Client: The target is a DUF59 domain-containing protein from Nitrososphaerota, with this sequence: MDKEKVLDQIWENLSYVIDPEVGVSILDLNLVQKLELSDDGTVNIEVRMTTPACPAMLAYQLANDVVEALKKVPEVKKINFKLLDHYMADQINEAIKESLEEKPA

The starting minibinder is: SDEEEDVEEILRLLARFLKFFRVLAKKAGVDYDAEEEEDAEEAIEAIEEIVKKLVEEAPEPGREKFRKLLEEVREYLKMFLEIIEAREEQNQ

In silico complex, binder last:
């Protein structure tokens, strides 16, 4: 694949993901802490929250929005997502992992 | 109608949250009786029931975070109920 073009598309899609507490793009808030694309189409992404006390339902929604933005890129074959710095991060990460192991409906 | 579309959007969001809370219950080893929900009020009640059981039955040390989660859930879902009730009052 052309990794530079795929990464450009990934970043563009992520730019539309809004932090629901602040109402601003997660890129403007520098919430994406890690983004790596492998030749096999695996993405490793780590995202932080603006505050560890953000309501868990909103943090889960943000995690889903990030994953959905990545899924829109056809070259992305596998997603490894990690939410950082949240009081429910372990639970949210497990829920996202199970969602990604299920087939999309 | 616009009211039907708003309720459908709320239901879709609630179904996503239900999936999250079902995963939490499963990982904590907590059983719950959740059926398929047909409207927003049923989905809200199911979510609150799952979280109440997490608070009551989950092993320590996770119980304190579930108490915090229950407070958040009640406050957040109250907003959804207020939207639904406002739509119903407009139609009377």
């Amino acid at each position: 694949m052309d990794k530079e073009k795929v990464l450009d598309q990934i970043w563009e899609n992520l730019s539309y993901v809004i932090d629901p507490e602040v109402g601003v793009s997660i890129l403007d808030l520098n919430l994406v802490q890690k983004l790596e694309l492998s030749d096999d189409g695996t993405v490793n992404i780590e995202v932080r929250m603006t505050t560890p006390a953000c309501p868990a339902m909103l943090a889960y929604q943000l995690a889903n929005d990030v994953v959905e933005a990545l899924k829109k890129v056809p070259e992305v074959k596998k997603i490894n997502f990690k939410l950082l710095d949240h009081y429910m991060a372990d639970q949210i990460n497990e829920a996202i992992k199970e969602s990604l192991e299920e087939k999309p409906a | 109608s616009d009211e039907e579309e708003d309720v459908e959007e709320i239901l879709r969001l609630l179904a996503r949250f239900l999936k999250f809370f079902r995963v939490l219950a499963k990982k904590a080893g907590v059983d719950y009786d959740a059926e398929e929900e047909e409207d927003a009020e049923e989905a809200i009640e199911a979510i609150e029931e799952i979280v109440k059981k997490l608070v009551e039955e989950a092993p320590e040390p996770g119980r304190e975070k579930f108490r915090k989660l229950l407070e958040e859930v009640r406050e957040y879902l109250k907003m959804f109920l207020e939207i639904i009730e406002a739509r119903e009052e407009q139609n009377q």

Consultant: Every structure and binding outcome here is a prediction, with no affinity measurement behind it.

Client: The first mutant changes binder Tyr76 to Val. In the binder's third helix, the tyrosine lies against target Met57 and Leu58. What happens?

Consultant: Predicted affinity is essentially unchanged, so the starting design remains the current lead. Valine keeps Met57 but no longer reaches Leu58. Elsewhere, binder Leu13 meets target Gln61, and binder Arg16 pairs with target Asp65. Either the ring contributes little or these gains offset its loss.

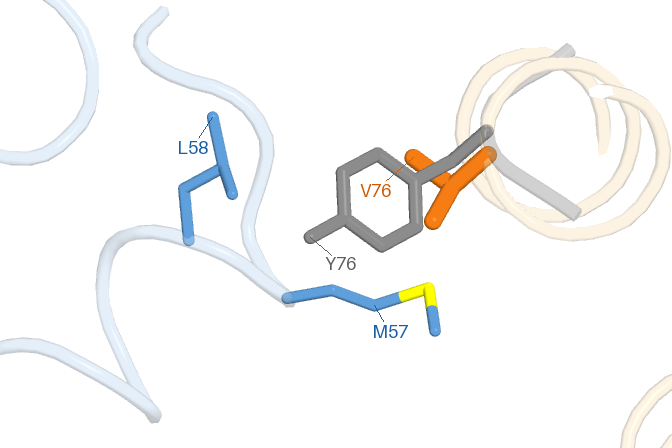
Tyr76 to Val beside target Met57 and Leu58, with the old side chain gray, the new one orange and the target's residues blue. Each close-up shows one of several predicted models, with close polar atoms joined by dashes; some don't hold up in repeat predictions, and the text doesn't count them.

Client: What about Lys65 to Met? This lysine, also in the third helix, rests on target Tyr87 and Met88.

Consultant: It ranks level with the current lead and is not kept. Methionine holds those contacts and adds target Gln91, while binder Leu69 takes over from Phe66 in touching Met88. The lysine probably contributes through its hydrocarbon stem, which methionine can imitate.

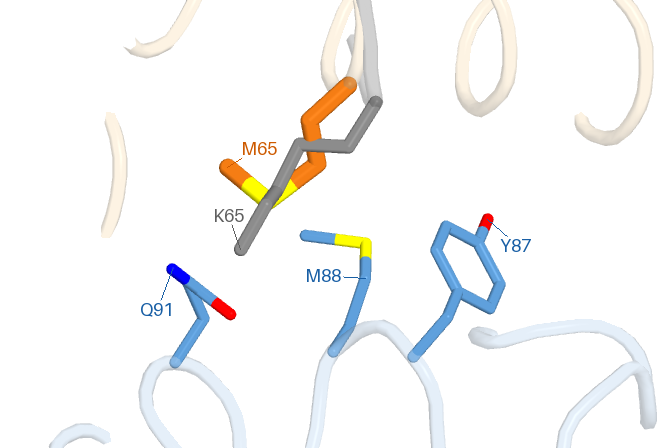
Lys65 to Met, with target Tyr87, Met88 and Gln91.

Client: In the binder's first helix, Phe20 sits against target Tyr60, Ile92 and Ala95. How does Phe20 to Val fare?

Consultant: The mutant is far less likely to bind, by the model, which finds no reliable placement for it. Valine is hydrophobic but much smaller, so it presumably leaves a gap where the ring bridged those target residues.

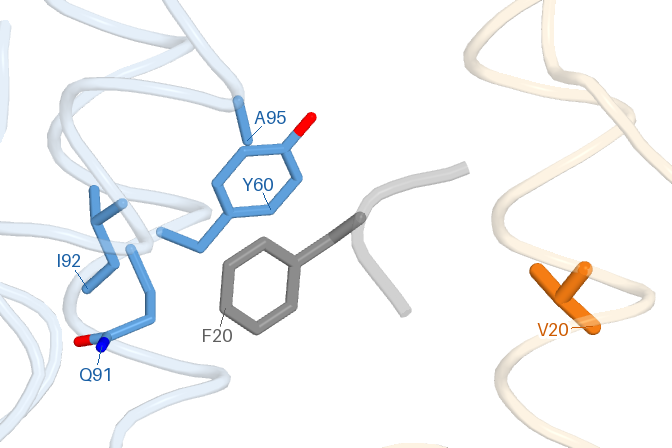
Phe20 to Val, laid onto the earlier design's pose, with target Tyr60, Gln91, Ile92 and Ala95.

Client: And Phe20 to Lys, at that same spot among target Tyr60, Ile92 and Ala95?

Consultant: Predicted affinity falls sharply, and the docking is again uncertain. Lysine has length but no broad, flat face, and it would probably bring a charge into a largely nonpolar patch.

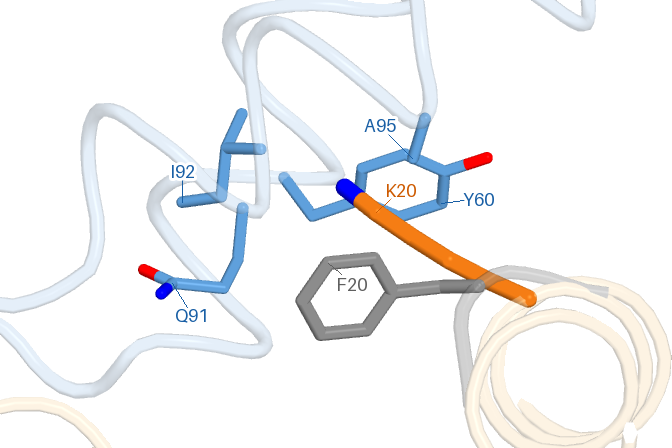
Phe20 to Lys, laid onto the earlier design's pose, with target Tyr60, Gln91, Ile92 and Ala95.

Client: What does Phe20 to Ile do in place of that ring?

Consultant: It comes out far behind in the prediction, with no trustworthy binding arrangement. Together, the replacements suggest that hydrophobicity alone is insufficient and that the site needs the size and shape of the aromatic ring. Phe20 stays.

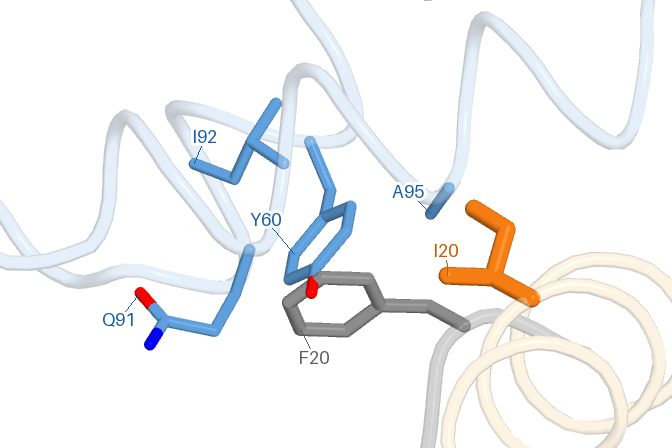
Phe20 to Ile, with target Tyr60, Gln91, Ile92 and Ala95.

Client: Next is Glu72 to Pro, in the third helix. The glutamate touches target Pro55 and Tyr87, and hydrogen-bonds to Tyr87 and the backbone of target Ala56.

Consultant: This mutant ranks far lower, and the model cannot settle on a complex. Proline cannot make the glutamate's side-chain hydrogen bonds, and it also tends to disrupt helices. Either effect could be responsible.

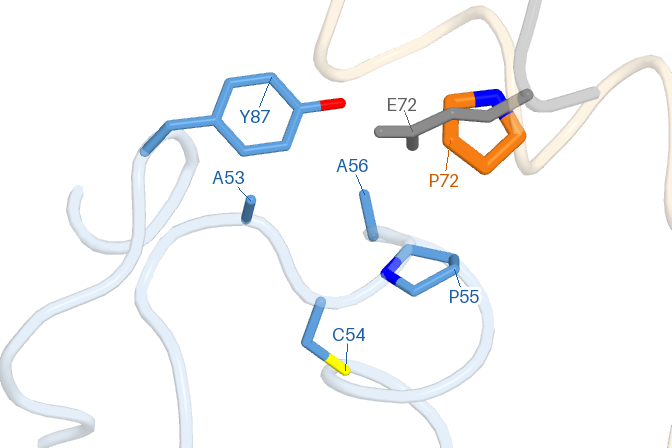
Glu72 to Pro, laid onto the earlier design's pose, with target Ala53, Cys54, Pro55, Ala56 and Tyr87.

Client: How about Val23 to Phe? The valine is in the first helix, against target Ala95 and Glu98.

Consultant: Predicted affinity rises, and this becomes the current lead. The ring keeps those neighbors and extends to target Glu94. It plausibly covers more of the target helix, lying over the small alanine and the glutamates' hydrocarbon stems. Elsewhere, binder Leu13 gains target Gln61, and binder Phe66 loses target Met88.

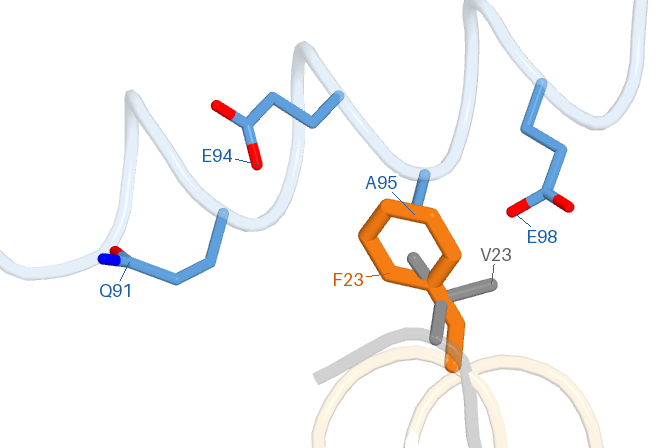
Val23 to Phe, with target Gln91, Glu94, Ala95 and Glu98.

Client: With Phe23 in place, what comes of Arg16 to Asn? This first-helix arginine lies along target Tyr60 and Asn64 and forms a salt bridge with target Asp65.

Consultant: The prediction hardly moves, so the current lead stands. Asparagine instead touches and hydrogen-bonds to target Gln61. Binder Arg12 picks up Asp65, binder Lys27 pairs with target Glu94, and binder Lys19 loses its bridge to target Glu102. These polar contacts appear fairly interchangeable.

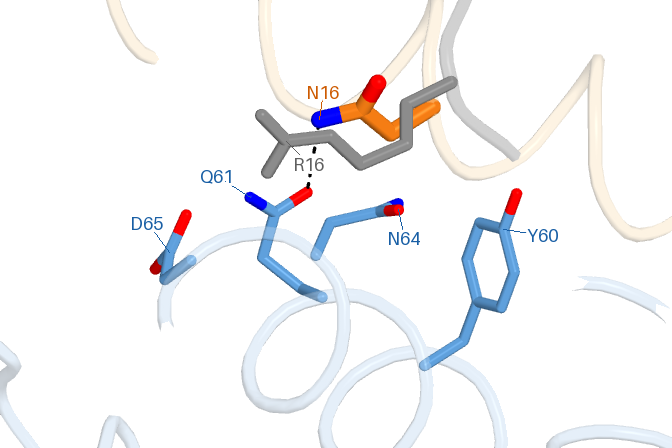
Arg16 to Asn, with target Tyr60, Gln61, Asn64 and Asp65.

Client: Then Phe21 to Lys, also in the first helix, where the ring contacts target Met57?

Consultant: By the model, binding becomes much less likely, and no dependable pose emerges. Binder Phe17, Val73, Tyr76 and Leu77 also gather around Met57, so lysine probably puts a charge into a hydrophobic cluster. It might disturb the packing between the binder's own helices too.

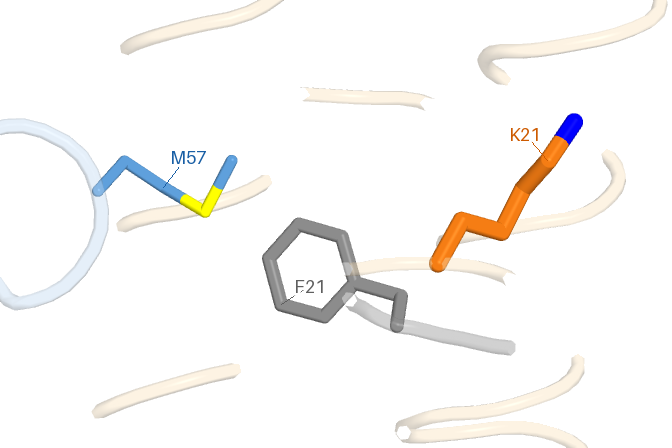
Phe21 to Lys, with target Met57.

Client: What about Arg16 to Glu? That replaces the arginine touching target Tyr60 and Asn64 and paired with target Asp65.

Consultant: It comes out ahead in the prediction and is the new current lead. Glutamate hydrogen-bonds to Asn64 and gives up the Asp65 bridge. Binder Lys27 now lies against target Glu94 and pairs with it, while binder Lys19 loses target Glu102. The Asn64 bond may help, since asparagine did not make it, but the contacts do not fully explain a gain from placing an acid near Asp65.

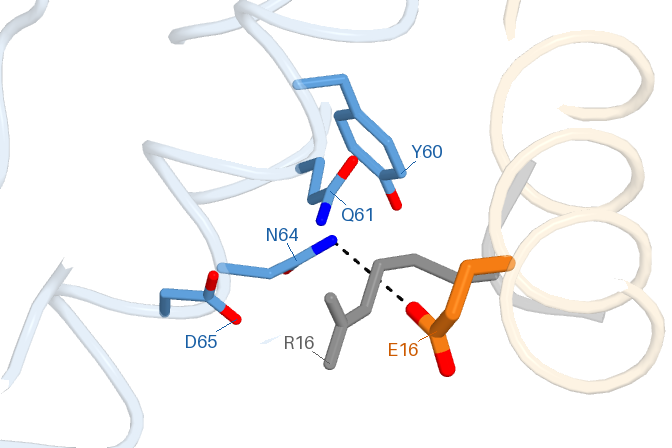
Arg16 to Glu, with target Tyr60, Gln61, Asn64 and Asp65.

Client: Now Lys26 to Arg together with Lys65 to Met. Lys26, in the first helix, has a salt bridge to target Glu98, and Lys65 rests on target Tyr87 and Met88.

Consultant: The pair ranks higher, and both replacements enter the current lead. Arg26 preserves the bridge, and Met65 adds target Gln91 to the lysine's contacts. Binder Leu69 also reaches Met88, and binder Lys19 hydrogen-bonds to target Ser99. Closer nonpolar packing or arginine's broader charged group could help. Met65 alone was neutral in an earlier design and Arg26 has no separate test, so neither can take the credit.

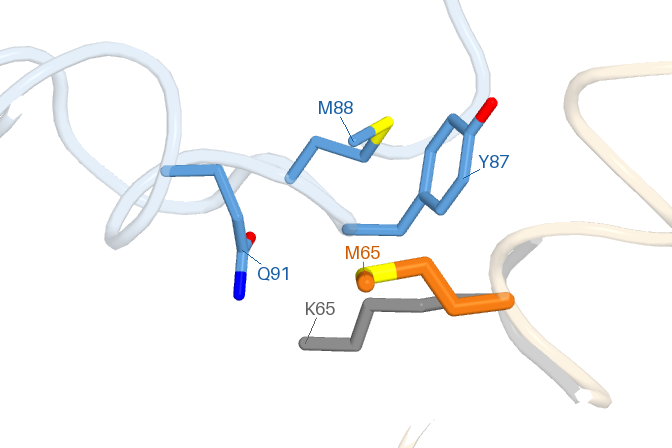
Lys65 to Met, with target Tyr87, Met88 and Gln91.

Client: How does Glu72 to Tyr do? The glutamate still sits by target Pro55, hydrogen-bonded to target Tyr87 and the Ala56 backbone.

Consultant: Predicted affinity falls a long way. Tyrosine retains only Pro55, and the hydrogen bonds vanish. Binder Lys68 loses Tyr87, binder Phe20 picks up target Ala56 and Met57, and binder Glu16 sits near the like charge of target Asp65. Tyrosine is much easier on a helix than proline, so the shared loss of the glutamate's bonds is a likely cause in both mutants. Glu72 stays.

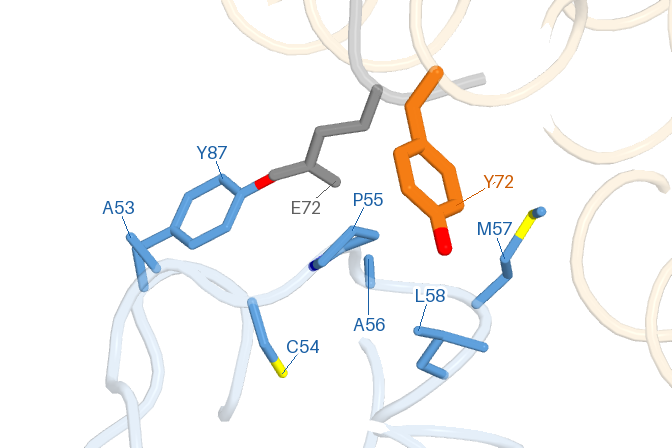
Glu72 to Tyr, with target Ala53, Cys54, Pro55, Ala56, Met57, Leu58 and Tyr87.

Client: What of Lys68 to Arg with Met79 to Arg, both in the third helix? Lys68 leans on target Tyr87, while Met79 has no lasting contact with the target.

Consultant: The mutant ranks about even with the current lead, and neither replacement is kept. Arg68 holds Tyr87 and reaches target Ala53, while Arg79 stays clear of the target. The added contact seems to count for little, though opposing effects could be hidden in the pair.

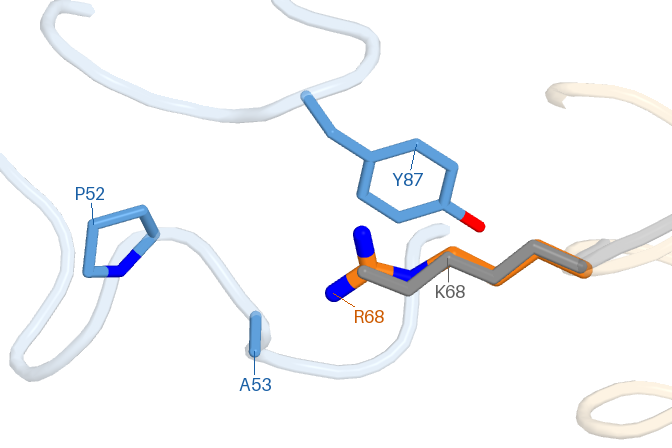
Lys68 to Arg, with target Pro52, Ala53 and Tyr87.

Client: And Glu16 to Phe with Phe23 to Tyr? Glu16 touches target Tyr60 and Asn64, hydrogen-bonding to the latter, and Phe23 covers target Glu94, Ala95 and Glu98.

Consultant: This combination is less likely to bind, by the model, and is dropped. Phe16 touches Tyr60, Asn64 and target Gln61 but cannot make the hydrogen bond. Tyr23 keeps the same neighbors, and binder Lys19 loses its bond to target Ser99. The missing bonds or the added hydroxyl may be the cost, but the two replacements cannot be judged separately.

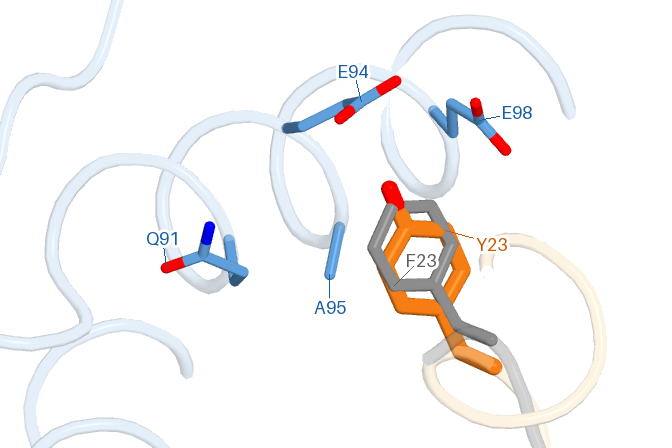
Phe23 to Tyr, with target Gln91, Glu94, Ala95 and Glu98.

Client: What happens with Asp33 to Ser, in a binder loop that makes no persistent target contact at this position?

Consultant: Predicted affinity holds steady, and the current lead is unchanged. Serine is also out of the target's reach, which probably explains the indifference.

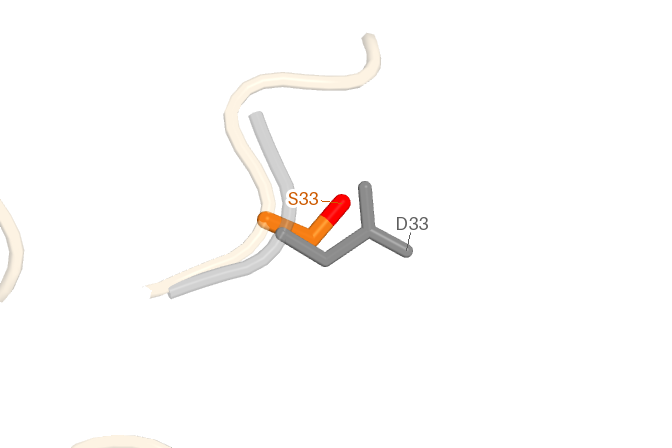
Asp33 to Ser, with no target residue close enough to be drawn.

Client: And Glu82 to Arg? The glutamate is in the third helix and does not consistently touch the target.

Consultant: The mutant comes out neither ahead nor behind in the prediction, so Glu82 stays. Arginine finds no target partner either, and the charge reversal seems too remote to matter.

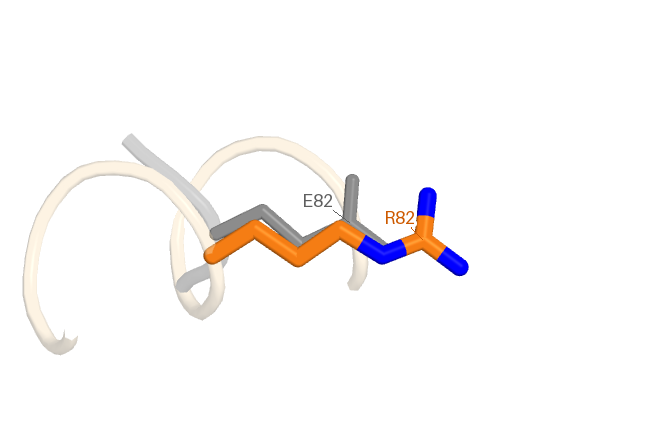
Glu82 to Arg, with no target residue near enough to show.

Client: What about Lys68 to Arg alone, replacing the lysine against target Tyr87?

Consultant: There is no appreciable change in predicted affinity, and it is not adopted. Arginine keeps Tyr87, touches target Ala53 and hydrogen-bonds to its backbone. That bond may merely replace one to water, a reminder that extra contacts need not improve a design.

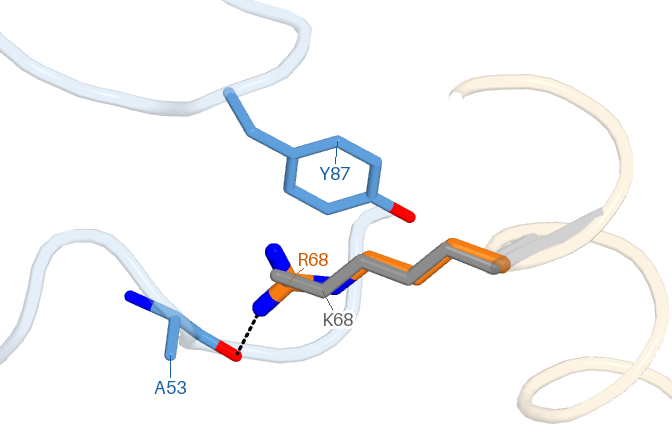
Lys68 to Arg, with target Ala53 and Tyr87.

Client: Which design is best overall?

Consultant: The one carrying Arg16 to Glu, Val23 to Phe, Lys26 to Arg and Lys65 to Met. It ranks far higher than the start, with a confidently predicted interface, and its sequence is: SDEEEDVEEILRLLAEFLKFFRFLARKAGVDYDAEEEEDAEEAIEAIEEIVKKLVEEAPEPGREMFRKLLEEVREYLKMFLEIIEAREEQNQ

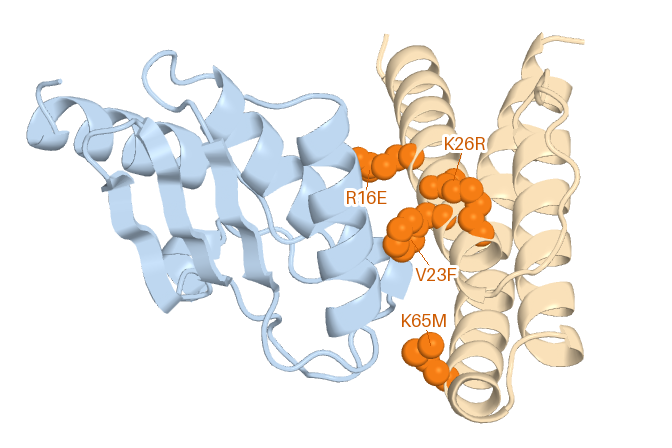
The whole final complex, with the target pale blue, the binder pale orange and the side chains that differ from the start as orange spheres.

Client: So what does this target want from a binder?

Consultant: The predictions favor a hydrophobic face built from the binder's first and third helices. Binder Phe20 supplies a ring against target Tyr60, Ile92 and Ala95, and binder Phe21 joins the nonpolar cluster around target Met57. At binder position 23, phenylalanine is preferred to valine over target Glu94, Ala95 and Glu98. Binder Glu72 appears to be the key polar anchor, bonding to target Tyr87 and the Ala56 backbone.

Around that core, the predictions favor binder Glu16 bonding to target Asn64, and binder Arg26 and Met65 as a pair, facing target Glu98 and the patch around target Met88 respectively. Binder positions 33, 68, 76 and 82 tolerate the replacements tried, without benefit. The model argues against smaller aliphatic side chains at 20, lysine at 20 or 21, combining Phe16 with Tyr23, and giving up the hydrogen bonds of Glu72.